The target was large ribosomal subunit protein uL24.

Target sequence: MKKIRIGDEVVVIAGKDKGKRGTVTAVLNGRDRVLVTNVNMVRKHQKPNPNAGITGGIVDKEMPIHISNVGLYNPQTEKADRVGIKTLEDGRKVRFFKSNNEVVDT

Starting minibinder sequence: DKEEIRRLLEFAEELRELIKEAKDEEDLNRKIYEMLEENEQDESVKAMLQVLIGEDKEMVEEIVESWYEHYKELLQ

In silico complex, binder last:
Amino acid sequence: MKKIRIGDEVVVIAGKDKGKRGTVTAVLNGRDRVLVTNVNMVRKHQKPNPNAGITGGIVDKEMPIHISNVGLYNPQTEKADRVGIKTLEDGRKVRFFKSNNEVVDT
Amino acid sequence: DKEEIRRLLEFAEELRELIKEAKDEEDLNRKIYEMLEENEQDESVKAMLQVLIGEDKEMVEEIVESWYEHYKELLQ
């Protein structure tokens, strides 16, 4: 089970975007990286395509960031938190916030 | 809800097929923009397609696989 999943709200805990909050849009397991809205923005050249309404030029795109640079946002404590995984009595694995032992509601 | 998740899984599967059928990166980008136009009323699908805009083929493939695995797991 992954500690960071698509749809999670995360806080950047290190680097140039420290303190920014965003939503995970993809989890790139082969690279231990995630895409997070409005985080790690770079400028890319986009080719024009007038037939599709694409004027082209320089656009801003999110680049993957390493999962060690984000923490899951805990809405109860309003802070980035660490995530643990525990097995319920029925055998299901769930994520929980380490600061307050609340199950992550995904 | 599960109906919404199933809809998004079907969309991810459609994207996986589109990637396989694309002749090159330019053809892939054109197909993605066509899907964006066809789904302009669907905020969830539109948001997903916008993530793919401007990405190279390898990145598009990795992102789409991430979505496919995610929604498939949610439906178990």

All structures and binding effects described here were predicted by computation, and none was measured experimentally.

## Mutant 1: S66M

S66M replaced a serine in binder helix 4 that hydrogen-bonded to the backbone of target Val27. The predicted loss was large, and the starting design remained the running best. No reliable binding pose emerged, plausibly because methionine lacks the hydroxyl and needs more room.

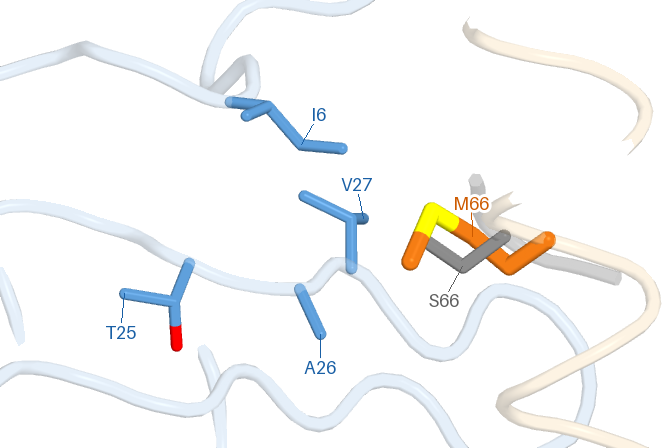
S66M, with the old side chain gray, the new one orange, and target Ile6, Thr25, Ala26 and Val27 blue. In every panel, a dashed line is a polar contact in that particular model; some don't hold up in repeat predictions, and the text doesn't count them.

## Mutant 2: E69N, E73R

Binder Glu69 grazed target Asn29, while binder Glu73 formed a salt bridge with target Arg5. Together, E69N and E73R were predicted to be deleterious. The mutant could not be placed confidently; removing negative charge near a target arginine may have contributed.

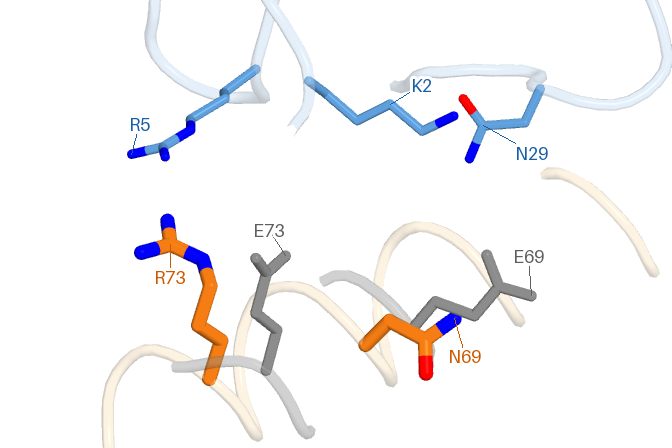
E69N and E73R beside target Lys2, Arg5 and Asn29.

## Mutant 3: G54K, E62Q

G54K altered a helix 3 glycine that just reached target Lys44, and E62Q a helix 4 glutamate paired with target Arg31. The modelled interface improved, and both edits were carried forward. The new lysine lay against target Lys61, and its backbone bonded to target Lys44; the glutamine only brushed target Leu28. Binder Val51 and Ile53 lost backbone bonds to target Lys61, Ile53 switching to target Gln46. The added packing may have outweighed the lost contacts, although neither edit was tested alone.

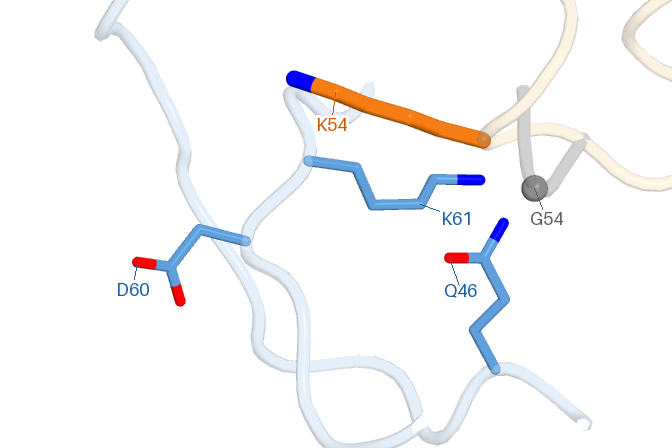
G54K with target Gln46, Asp60 and Lys61.

## Mutant 4: M59V, W67M, E73W

M59V, W67M and E73W changed helix 4 residues that, respectively, rested on target Pro64, hydrogen-bonded to the target Thr25 backbone and grazed target Lys2. The combination was predicted to destabilize the complex severely. No dependable pose resulted, and losing the ring NH of binder Trp67 was only one possible cause.

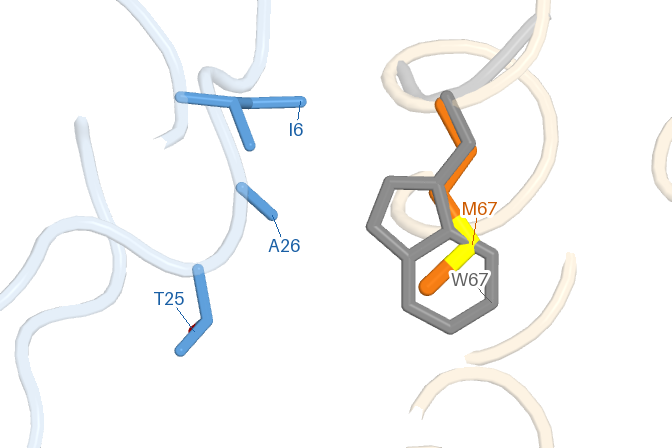
W67M, overlaid on the earlier pose, with target Ile6, Thr25 and Ala26.

## Mutant 5: E55Q, H70D

Binder loop residue Glu55 formed a salt bridge with target Lys61, and binder His70 lay against target Ile6. E55Q with H70D gave a predicted loss. The glutamine bonded to the target Glu62 backbone and the aspartate paired with target Lys2. These contacts apparently could not replace the originals and the backbone bonds also lost from binder Ile53 and Lys54.

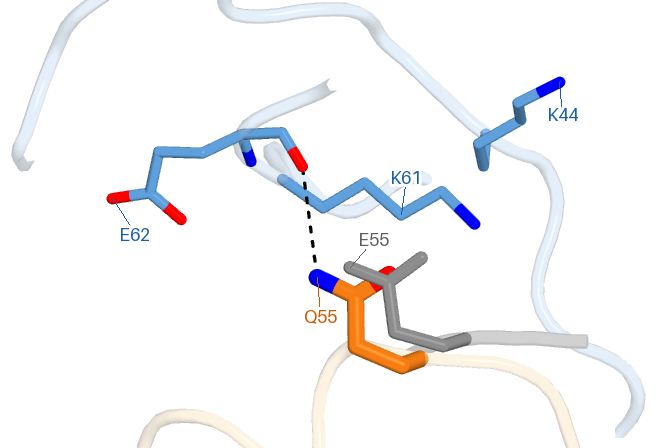
E55Q near target Lys44, Lys61 and Glu62.

## Mutant 6: I53A, I63Q

I53A shortened a residue whose backbone bonded to target Gln46, and I63Q replaced one nestled against target Ala26 and Leu35. The modelled interface deteriorated sharply, leaving no credible pose. A polar amide probably suited that hydrophobic patch poorly, though the alanine may also have mattered.

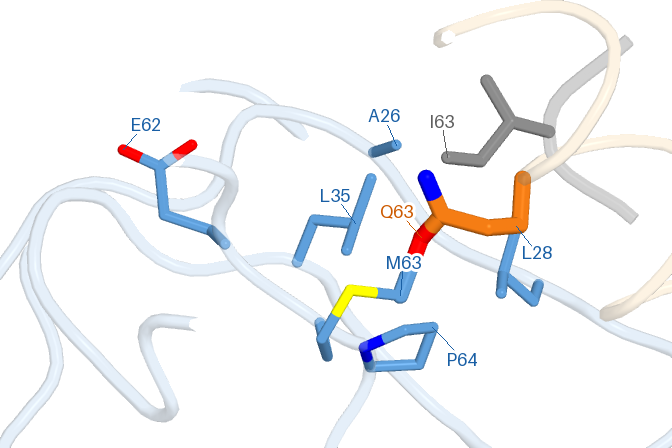
I63Q among target Ala26, Leu28, Leu35 and Pro64.

## Mutant 7: K54E, E69G

K54E reversed the charge of the residue contacting target Lys44 and Lys61, while E69G removed a side chain with no stable partner. The pair was predicted to be deleterious. In a shifted pose, binder Glu54 kept its backbone bond to target Lys44 but leaned on target Gln46. Either this rearrangement or glycine's tendency to loosen helices could have been responsible.

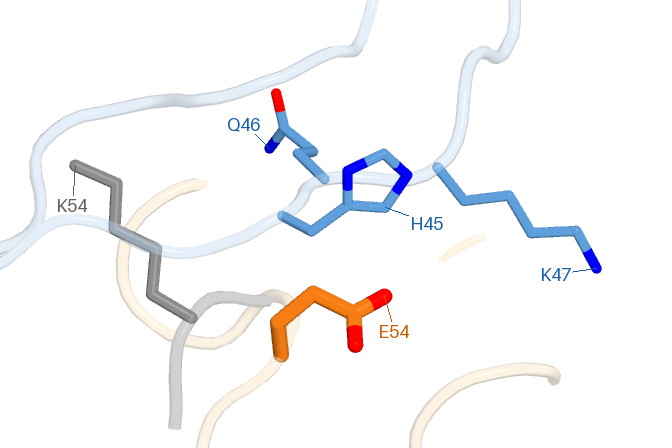
K54E with target His45, Gln46 and Lys47, the old binder overlaid on the new pose.

## Mutant 8: E55Y

E55Y exchanged the loop glutamate paired with target Lys61 for tyrosine. A predicted gain made this mutant the running best. The tyrosine packed against target Lys61 and Glu62 and hydrogen-bonded to the latter's backbone, while binder Lys54 gained a backbone bond to target Lys61. Long charged side chains have hydrocarbon stems, which probably offered the ring a useful surface.

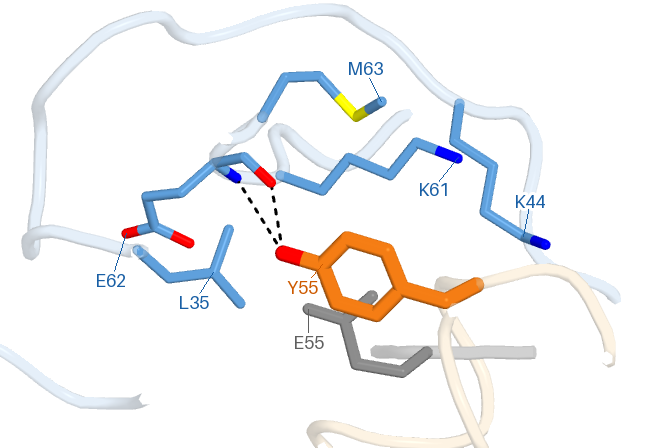
E55Y beside target Lys61, Glu62 and Met63.

## Mutant 9: E37H, Y55K, S66Y

E37H changed a residue lying on target Asn51 and Ala52, Y55K the ring on target Lys61 and Glu62, and S66Y the serine against target Ala26 and Val27. A large predicted loss followed, without a trustworthy pose. Crowding at binder position 66 would be consistent with S66M, but charge repulsion at position 55 was also possible.

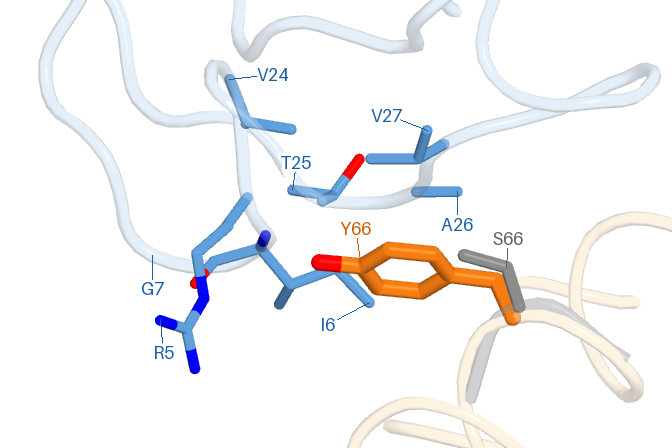
S66Y, overlaid on the earlier pose, with target Ile6, Thr25, Ala26 and Val27.

## Mutant 10: I53K, Y55H

Binder Ile53 touched target Ile54, and binder Tyr55 engaged target Lys61 and Glu62. I53K and Y55H were together predicted to destabilize the complex. The pose moved, the lysine merely skimmed target Gln46, and the histidine retained only target Lys61. Reduced packing and the missing tyrosine hydrogen bond were likely causes.

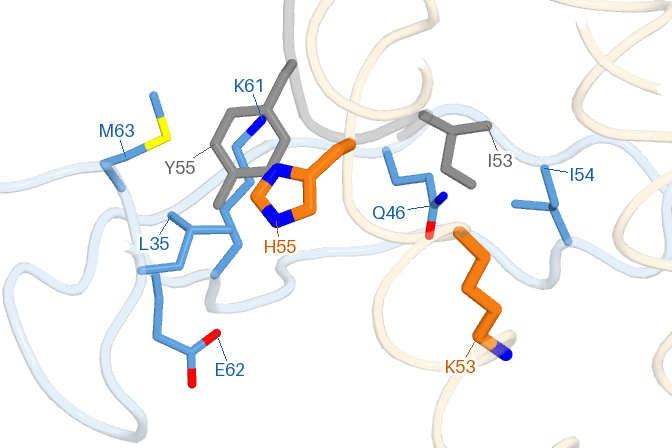
I53K and Y55H with target Gln46, Ile54, Lys61 and Glu62.

## Mutant 11: K54E, S66I, E69I

K54E, S66I and E69I replaced residues bonded, respectively, to target Lys61, the target Val27 backbone and target Lys2. They were predicted to be strongly deleterious. Without a reliable pose the cause remained uncertain, although a bulkier residue had again replaced binder Ser66.

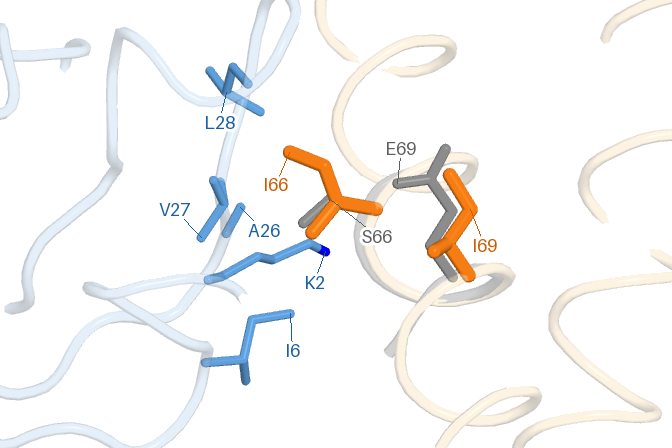
S66I and E69I, overlaid on the earlier pose, with target Lys2, Ala26 and Val27.

## Mutant 12: Y33R

Y33R replaced a helix 2 tyrosine resting on target Asn49 and Ile54. The edit was predicted to be neutral and was not kept. The arginine settled on target Gly53, and binder Lys54 gained a salt bridge with target Glu62, perhaps balancing the lost ring contacts.

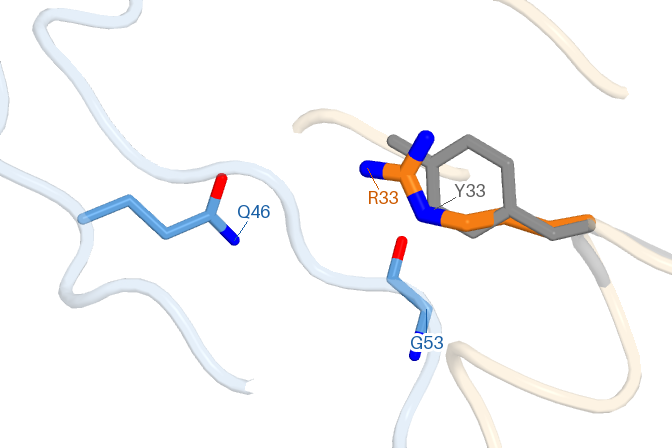
Y33R with target Gln46 and Gly53, the old binder overlaid on the new pose.

## Mutant 13: I53V, Y55I

I53V trimmed the residue touching target Ile54, and Y55I removed the ring from target Lys61 and Glu62. The modelled interface deteriorated greatly. Despite new backbone bonds from helix 3 to target Lys61, binder Ile55 hardly reached target Lys61 and Met63, and binder Lys54 lost its hold on that lysine. A branched side chain seemed a poor substitute for tyrosine, though the valine's share was unresolved.

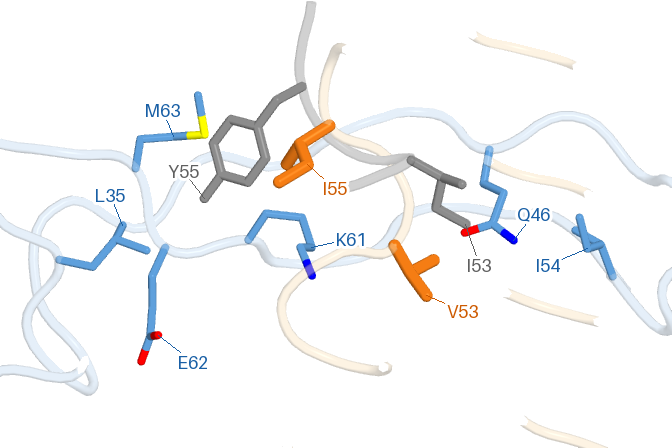
I53V and Y55I near target Ile54, Lys61, Glu62 and Met63.

## Mutant 14: N29Q, E40R

N29Q, in helix 2, and E40R, in the following loop, altered residues without lasting target contacts. They were predicted to stabilize the complex and entered the running best. Binder Arg40 hydrogen-bonded to the target Asn51 backbone and binder Lys54 to that of target Asp60, while the glutamine stayed unengaged. Arginine's long reach may have helped, but its effect was not isolated.

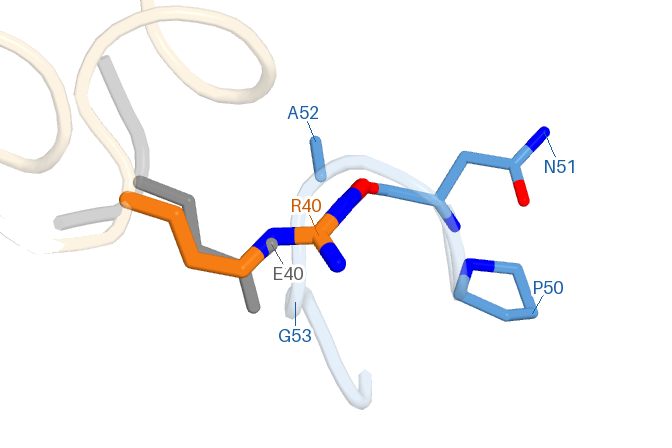
E40R beside target Pro50, Asn51, Ala52 and Gly53.

## Mutant 15: Y33R, V51I, K57R

Y33R again replaced the tyrosine on target Asn49 and Ile54, now with V51I and K57R at positions lacking persistent contacts. Predicted to be beneficial, all three were carried forward. The pose shifted: binder Arg33 lay on target Gly53 and Ile54, binder Ile51 met target Thr25, and binder Arg57 remained free. Binder Glu26 bonded to target Asn49 and binder Gln29 reached target Ile54, while binder Leu36 and Glu37 lost contacts. Since Y33R alone had been neutral, the gain probably depended on the accompanying or preceding edits.

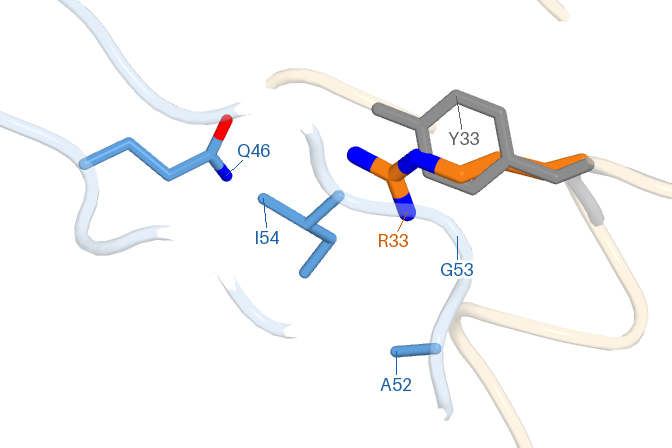
Y33R with target Ala52, Gly53 and Ile54, the old binder overlaid on the new pose.

## Mutant 16: R33S, Q62E

R33S shortened the arginine on target Gly53 and Ile54, and Q62E restored glutamate at a position brushing target Leu28. The result was a predicted loss. The serine scarcely reached target Ala52, binder Glu26 lost its bond to target Asn49, and the restored glutamate did not regain target Arg31. Serine was probably too short to support this target loop.

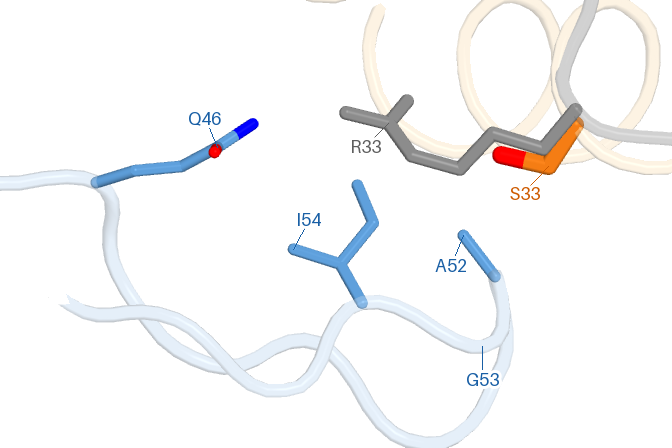
R33S near target Ala52, Gly53 and Ile54.

## Mutant 17: E26Y, W67Y

Binder Glu26 hydrogen-bonded to target Asn49 and touched target Asn51 and Ala52; binder Trp67 bonded to the target Thr25 backbone. E26Y with W67Y was predicted to be highly deleterious. Both hydrogen bonds disappeared, leaving binder Tyr26 against target Asn49 and binder Tyr67 grazing target Ile6 and Thr25. Tyrosine apparently reproduced neither bonding geometry.

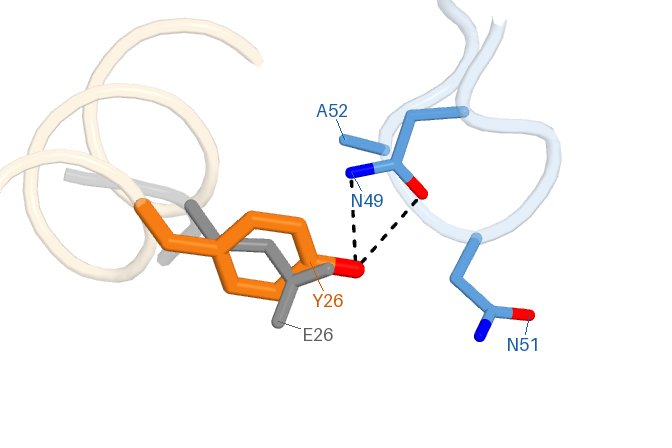
E26Y with target Asn49, Asn51 and Ala52.

## The final design

Mutant 15 was the overall best, carrying N29Q, Y33R, E40R, V51I, G54K, E55Y, K57R and E62Q, with a confidently modelled interface and a large predicted gain over the start.

Final sequence: DKEEIRRLLEFAEELRELIKEAKDEEDLQRKIREMLEENRQDESVKAMLQILIKYDREMVEQIVESWYEHYKELLQ

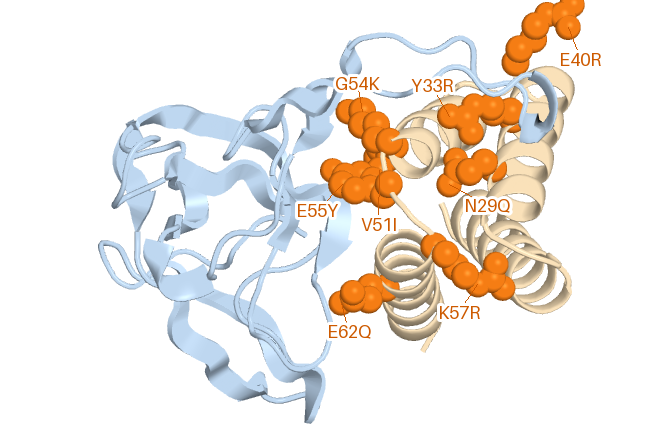
The final complex, with the target pale blue, the binder pale orange and the changed side chains as orange spheres.

Along binder helix 4, the predictions favored a small Ser66 and an indole-bearing Trp67 bonded to the backbones of target Val27 and Thr25. Hydrophobic binder Met59 and Ile63 covered target Pro64, Ala26 and Leu35, while binder His70 met target Ile6 and acidic binder Glu69 paired with target Lys2. Against target Lys61 and Glu62, they favored a long lysine at binder position 54 and tyrosine at 55, the only gain traced to a single edit. The target loop from Asn49 to Ile54 was best matched by long polar side chains, notably binder Glu26 and Arg33.

The clearest change to avoid was added bulk at binder position 66. On the less direct evidence of combined edits, the predictions also disfavored replacing binder Tyr55 or Trp67, making position 63 polar, making position 54 acidic, or shortening position 33.